Mutating a minibinder against 2,3-bisphosphoglycerate-dependent phosphoglycerate mutase from Thermaceae

Target sequence: MPADPVQIWWIRHGESDSNAGARTASAAAPVLTERGWQQARALLQAVDRAPDLVVTSPFIRTQQSAQPLLQRFPGVRKEEWPIQEFTELSFANRNHTSGLERLPLLEEYWSRLDPDYLDGEGAETFRNLMARVEETVGRMRRLEGFTLLFGHGLFMRALLWWLLAQPERIDGAAMRRYALFHEALWIPNAAIVRMQLVEGRLFWSSPDVSHLAQIPPAPVNDAEA

Starting binder: MKLFDFDSEEEFQYSASILSALLEGEAETEEEARELFEKLLENTGTELPPEAFEYVVKKKFYD

The two are predicted to dock like this:
Amino acid sequence: MPADPVQIWWIRHGESDSNAGARTASAAAPVLTERGWQQARALLQAVDRAPDLVVTSPFIRTQQSAQPLLQRFPGVRKEEWPIQEFTELSFANRNHTSGLERLPLLEEYWSRLDPDYLDGEGAETFRNLMARVEETVGRMRRLEGFTLLFGHGLFMRALLWWLLAQPERIDGAAMRRYALFHEALWIPNAAIVRMQLVEGRLFWSSPDVSHLAQIPPAPVNDAEA
Amino acid sequence: MKLFDFDSEEEFQYSASILSALLEGEAETEEEARELFEKLLENTGTELPPEAFEYVVKKKFYD
Repeated sequence: MPADPVQIWWIRHGESDSNAGARTASAAAPVLTERGWQQARALLQAVDRAPDLVVTSPFIRTQQSAQPLLQRFPGVRKEEWPIQEFTELSFANRNHTSGLERLPLLEEYWSRLDPDYLDGEGAETFRNLMARVEETVGRMRRLEGFTLLFGHGLFMRALLWWLLAQPERIDGAAMRRYALFHEALWIPNAAIVRMQLVEGRLFWSSPDVSHLAQIPPAPVNDAEA
Repeated sequence: MKLFDFDSEEEFQYSASILSALLEGEAETEEEARELFEKLLENTGTELPPEAFEYVVKKKFYD
């Protein structure tokens, strides 16, 4: 009998206060809003059996998003992977800014097309983002059974882009191609992207938001984070 | 083995969106786009519908 495909479900964390426009002290600081908690609880409608593994990032908002499922399935194995959001900008000299206030700086960052540019303390280079993506795909290929990965919007799109585009070099042209890709695609808070791993190959679905049908959509201009 | 069901209009439009976003930066000619799609199917194992690819190619290179 052939084995069932390995199931890997990527879940973008629920709405955070930064997504809702609040100022934040650092890339890691945002926490779920009340709406984000409603989204996290709604995941119980989509996940109807115990996963074998739940993975979160080091950022609290992914850990909070996993909490209703961890309470529903006590004893499930947990891990923390370096799948946190891409941190383009240092917060050392601009703590307590909103996503809207950071937009001009982000536009400047991406216009450099320099994969080795480091904005300062706490930021990371684009090359480091791609290295984390590659390591994450490697870990995913070794998974068995049913795993939930609680991640972040830019990181998840970077992983999809890397799998599809298979860039030979991480240079400025690659950055521009990724920027075009991620601007064209959106993964809503608490959306589920279901992947199957079959004989070393990854297959994936569109983002599923059906479990969120009873939760009103966010106001326009939802921030990345 | 059965992957995801891509028969719905929603999955078709999402597949087209992914392919359009990918081709924006990855292919300047129809030939490059077709080579990319062949490599994508061979390497990633995705079941992106060929009709979504043909739709995107038509829009990008013939419209």

All structures and outcomes here are a model's predictions, plausible but unverified by experiment.

1. Q: The first candidate carries the binder mutations L3V/E42R. In the starting design, our baseline, L3 rests on target F203 and the backbone of E42 hydrogen-bonds to target R201. Is the pair predicted to enhance affinity, reduce it or be neutral?

A: Roughly neutral, so the baseline stays. V3 loses the F203 contact at little apparent cost. R42 keeps the hydrogen bond, probably because a backbone bond needs no particular side chain.

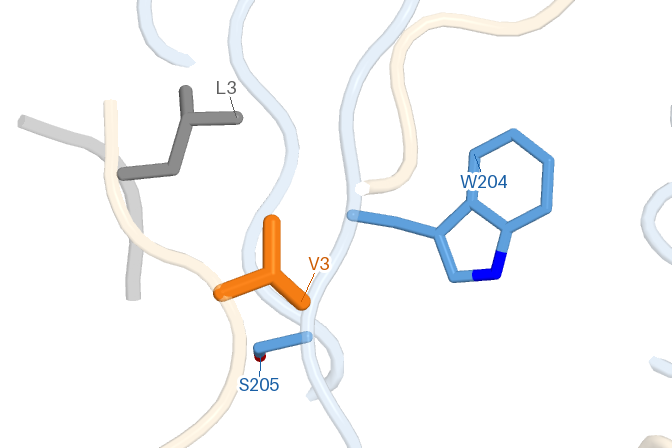
L3V near target W204 and S205, with the old binder overlaid on the new pose, the old side chain gray, the new orange and target residues blue. Only one of the repeated predictions is pictured each time, with dashes for its possible hydrogen bonds; the text follows the consensus of the predictions, so the two can differ.

2. Q: F6 has no stable target contact, and T46 grazes target F203. How does F6T/T46S stack up against the baseline on predicted binding?

A: About level, and it is not kept. T6 makes no lasting contact and S46 only brushes target L202, F203 and W204. Neither position seems to contribute much in this design.

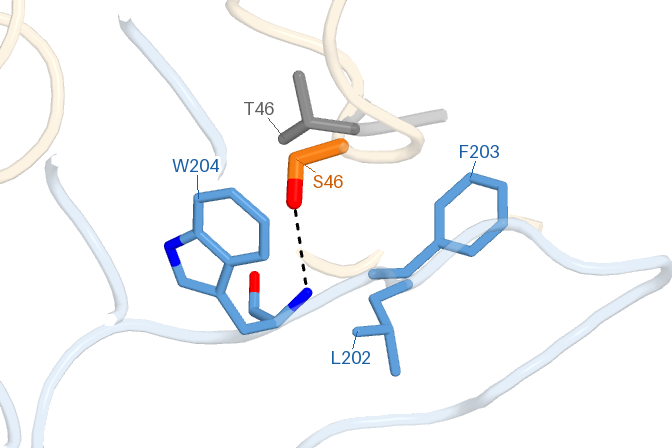
T46S beside target L202, F203 and W204.

3. Q: L3 lies on target F203, Y14 covers target L185, S206 and P207, and N43 hydrogen-bonds to target Q166. E26 hydrogen-bonds to target W161, touches A165 and forms a salt bridge with R177. Does L3E/Y14S/E26S/N43Q loosen the predicted hold?

A: Yes, greatly, and no reliable bound structure emerges. Losing an aromatic ring and a salt bridge could explain this, but the four effects cannot be separated.

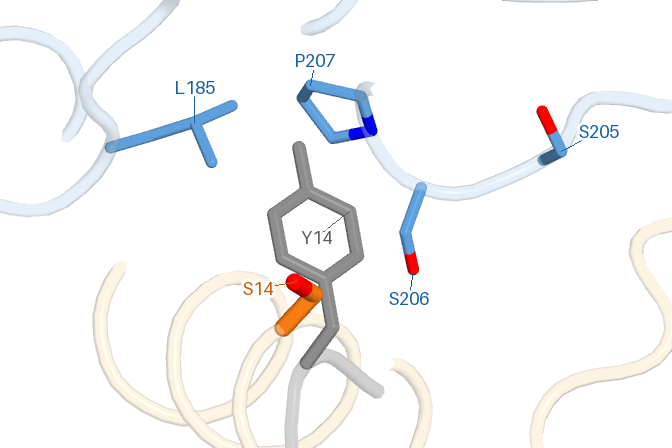
Y14S with target L185, S205, S206 and P207.

4. Q: F4 sits against target W204 and S205, E26 pairs with target R177, and T44 and G45 skim the target strand around F203. How would you categorise F4E/E26F/T44D/G45A for predicted affinity?

A: Strongly affinity-reducing, with no dependable binding position. Plausibly, charges at 4 and 44 suit this largely hydrophobic surface poorly, while F26 cannot form the salt bridge.

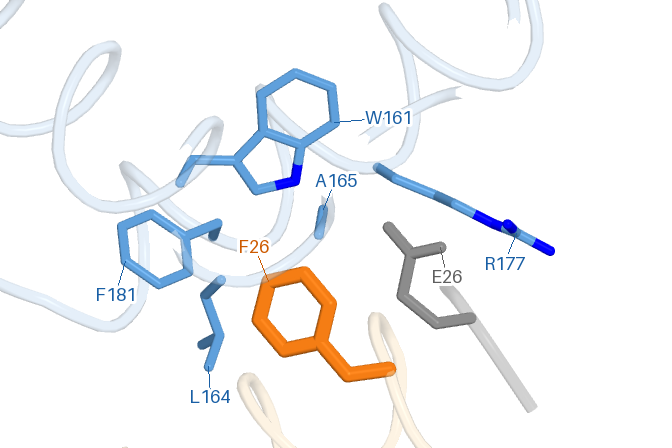
E26F with target W161, L164, A165, R177 and F181.

5. Q: A21 touches target F181, E24 meets target L180, L36 grazes target L164, and F6 has no regular partner. Where does F6K/A21R/E24Y/L36F stand on modelled binding?

A: Behind the baseline, and its placement is uncertain. Bulkier side chains at 21 and 24 may crowd the target helix, although the other mutations could also be responsible.

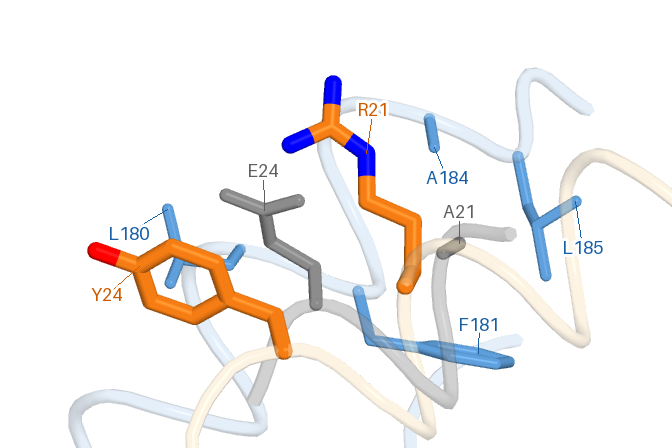
A21R and E24Y facing target L180, F181, A184 and L185.

6. Q: E10 has no lasting contact, while T44 lightly touches target L163, L164 and R201 through W204. Does E10I/T44A weaken the predicted grip?

A: No, it becomes firmer, and this is the new baseline. I10 grazes target S206, and A44 brushes target R201 and L202. Binder N43 and T46 gain hydrogen bonds to the target backbone at L164 and W204, though E26 loses its bond to W161. A smaller residue at 44 may let the loop settle closer, but neither mutation is tested alone.

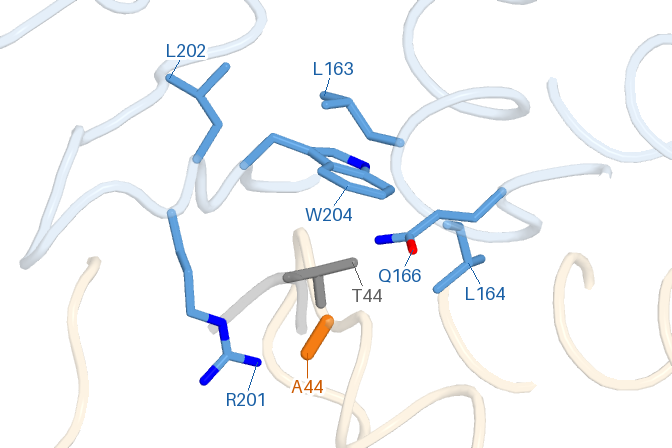
T44A among target L163, L164, Q166, R201, L202 and W204.

7. Q: E26 forms its salt bridge with target R177, and L40 leans on target L164. Is E26D/L40T expected to raise affinity, lower it or leave it alone?

A: It lowers predicted affinity sharply, leaving no trustworthy complex. Aspartate keeps the charge but may be too short, and threonine offers L164 less hydrophobic surface.

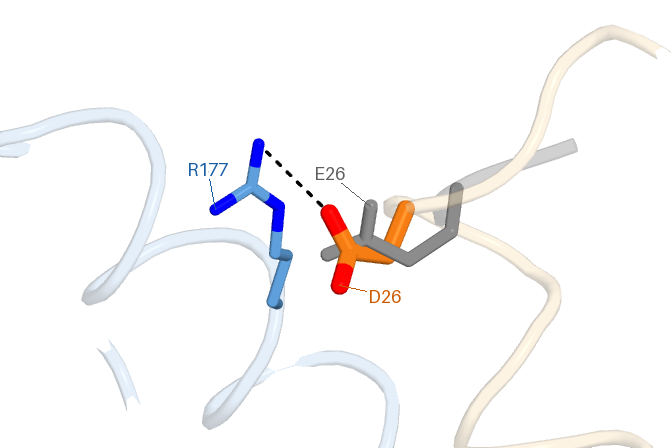
E26D and target R177.

8. Q: S17 just reaches target A184, and A44 skims target R201 and L202. How does S17N/A44P compare with the baseline on computed binding?

A: Far behind it, with no convincing bound arrangement. Proline restricts the backbone and removes an amide hydrogen, which may distort the loop. Asparagine might also fit poorly beside A184.

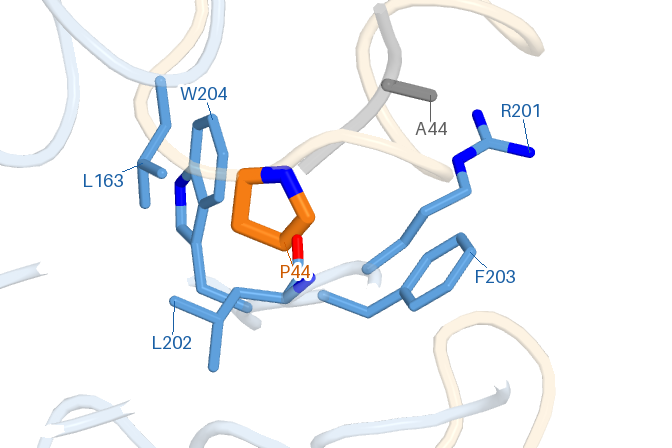
A44P overlaid on the earlier design's pose, with target L163, R201, L202, F203 and W204.

9. Q: G45 shares a backbone hydrogen bond with target W204, and L48 grazes target L164. Does G45R/L48F reduce the modelled hold?

A: Yes, severely, and the binder cannot be placed reliably. Glycine allows a close backbone approach that arginine would probably obstruct, though F48 may share the blame.

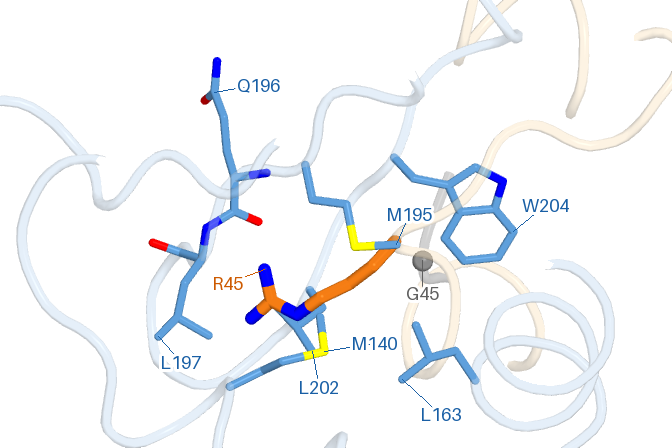
G45R overlaid on the earlier design's pose, with target M140, L163, M195, Q196, L197, L202 and W204.

10. Q: E11 hydrogen-bonds to target S206, and L22 contacts target L164 and F181. G25 skims target R176, R177 and L180, while E47 brushes target W204. Which affinity category is predicted for E11D/L22F/G25A/E47F?

A: Strongly affinity-enhancing, so it becomes the baseline. F22 spans target W161, L164, A165 and F181, and A25 rests on target R177. D11 only grazes S206, and F47 has no stable partner. Fuller hydrophobic packing at 22 and alanine's helix preference at 25 are likely contributors, though neither is isolated.

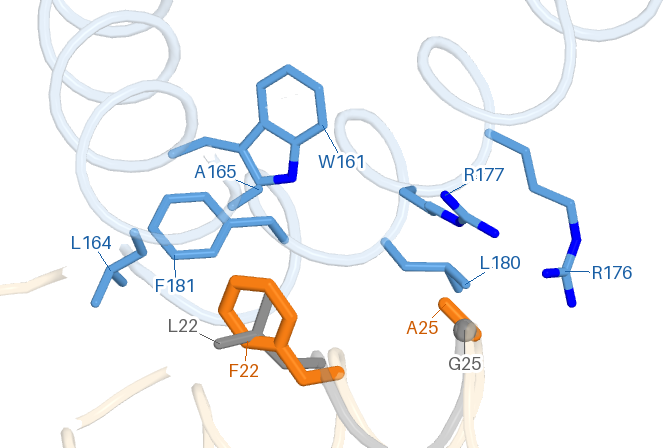
L22F and G25A against target W161, L164, A165, R176, R177, L180 and F181.

11. Q: F4 now lies on target Q196 and F203, and L40 on target L164. How does F4V/L40M measure up on predicted binding?

A: It falls behind. V4 has no lasting contact and M40 only brushes L164. Valine probably lacks the ring's reach, and flexible methionine may sit less snugly than leucine.

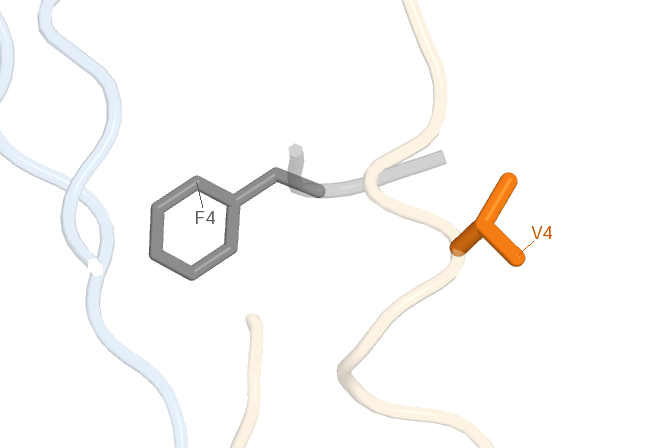
F4V with the old binder overlaid on the new pose and no target residue near enough to draw.

12. Q: T46 rests on target W204 and hydrogen-bonds to its backbone, while F53 has no regular target contact. Does T46S/F53L loosen the expected hold?

A: Yes, by a large margin. S46 merely grazes target L164 and W204, and L53 makes no stable contact. T46S appears harmless in candidate 2, so either threonine matters more now that it engages W204, or F53 supports the binder's own fold.

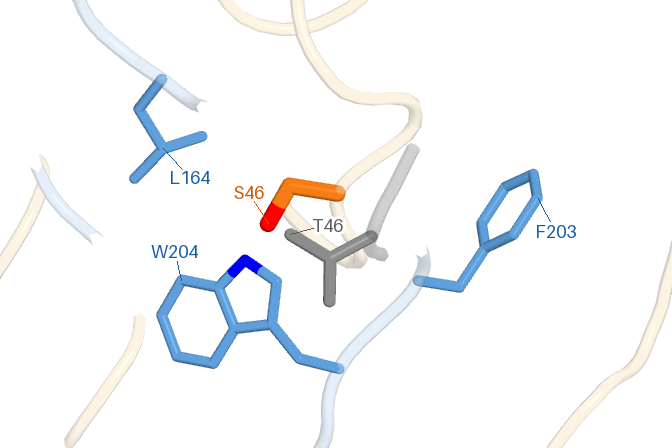
T46S near target L164, F203 and W204.

13. Q: I10 contacts target W204 and S205, and A25 contacts target R177. How would you classify the predicted effect of I10T/A25E on affinity?

A: About neutral, and the baseline stands. T10 loses those contacts, while E25 lies against target R176 and L180 without a salt bridge. Both positions may be tolerant, or gains and losses may cancel.

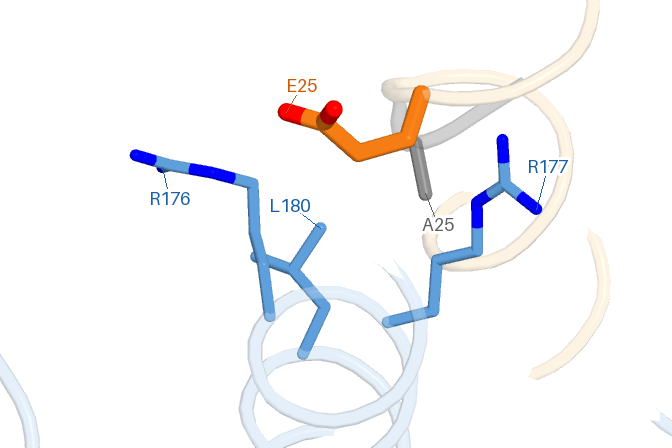
A25E beside target R176, R177 and L180.

14. Q: F6 has no stable partner, and E42 bonds to target R201 through its backbone. How does F6T/E42S stack up on modelled binding?

A: Ahead of the baseline, which it replaces. T6 brushes target S205 and S206, and S42 keeps the backbone bond. Binder L3 regains target F203, and F4 adds target R194 and M195. The binder's N-terminal loop may be seated better, but F6T brings no gain in candidate 2, so the cause is unclear.

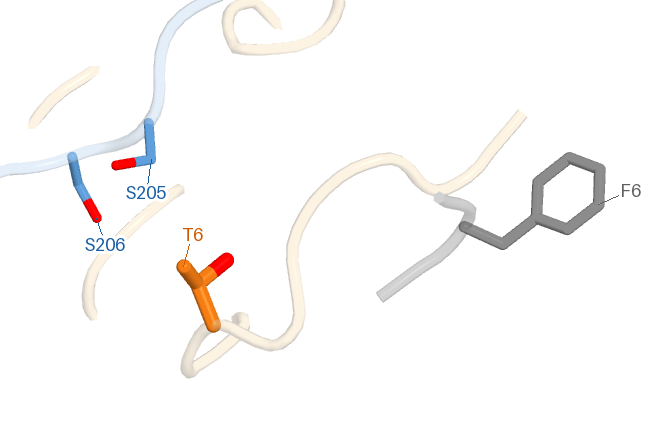
F6T near target S205 and S206, with the old binder overlaid on the new pose.

15. Q: A21 touches target L180, and F22 covers target W161, L164, A165 and F181. Does A21Q/F22L weaken the predicted grip?

A: Yes, greatly. Q21 contacts L180 and A184, but L22 only grazes L164, and binder I18, E24 and A25 lose contacts too. Leucine probably underfills the patch, and glutamine may push the helices apart.

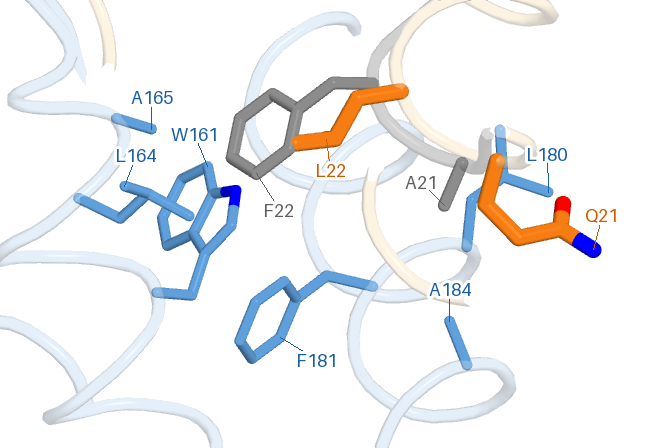
F22L and A21Q with target W161, L164, A165, L180, F181 and A184.

16. Q: F4 spreads over target R194, M195, Q196, F203, W204 and S205, while F47 now lies on target W204, S205 and S206. Is F4M/F47Y predicted to enhance affinity, reduce it or be neutral?

A: It reduces predicted affinity. M4 keeps only F203, and Y47 has no lasting contact. Methionine lacks a flat face for these strands, and tyrosine's hydroxyl may be hard to accommodate.

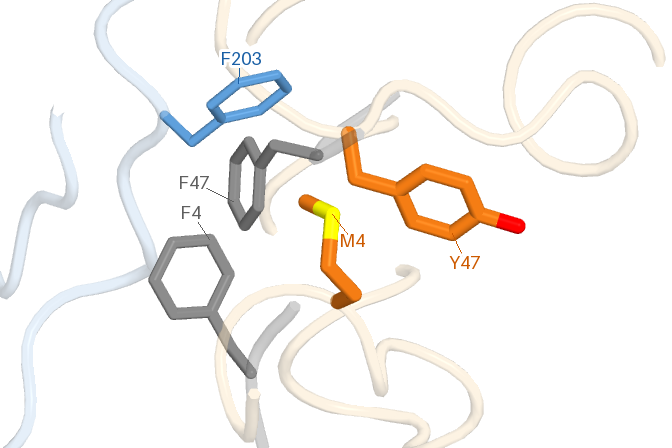
F4M near target F203, with the old binder overlaid on the new pose.

17. Q: F4 covers the target strands around Q196 and F203, and F22 the target's helical patch around L164 and F181. How does F4L/F22M compare on computed binding?

A: Behind the baseline. L4 loses target M195 and M22 loses target W161, while their other contacts remain. Hydrophobicity alone seems insufficient, with a ring probably fitting better at one or both sites.

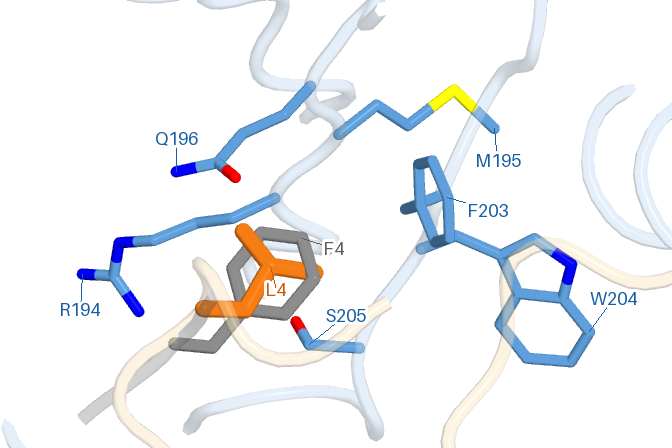
F4L against target R194, M195, Q196, F203, W204 and S205.

The best design is candidate 14, predicted to bind far better than the start through a confidently modelled interface. It carries F6T/E10I/E11D/L22F/G25A/E42S/T44A/E47F.

Final binder: MKLFDTDSEIDFQYSASILSAFLEAEAETEEEARELFEKLLSNAGTFLPPEAFEYVVKKKFYD

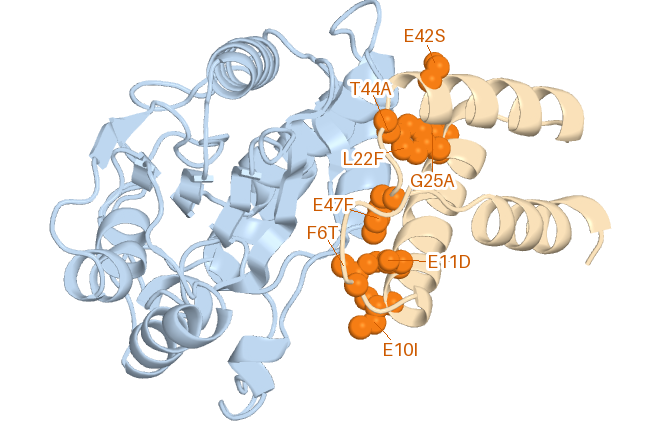
The final complex, with the target pale blue, the binder pale orange and side chains that differ from the start as orange spheres.

Mutations always come in groups here, so single-position preferences are inferences. The predictions favor aromatic anchors: binder F22 on target W161, L164, A165 and F181, and binder F4 across the target strands at R194 to Q196 and F203 to S205. Binder Y14 on target L185, S206 and P207, and F47 beside target W204, add further rings. Binder I18 and L40 supply aliphatic packing, and E26 offers an acid long enough to reach target R177.

They also favor small residues at binder positions 17, 21, 44 and 45, and retaining T46 and F53. Position 42 bonds through its backbone and accepts varied side chains. What the predictions advise against is replacing the anchor rings, shortening or neutralising E26, adding bulk at 21 or 45, and putting proline or a charge at 44.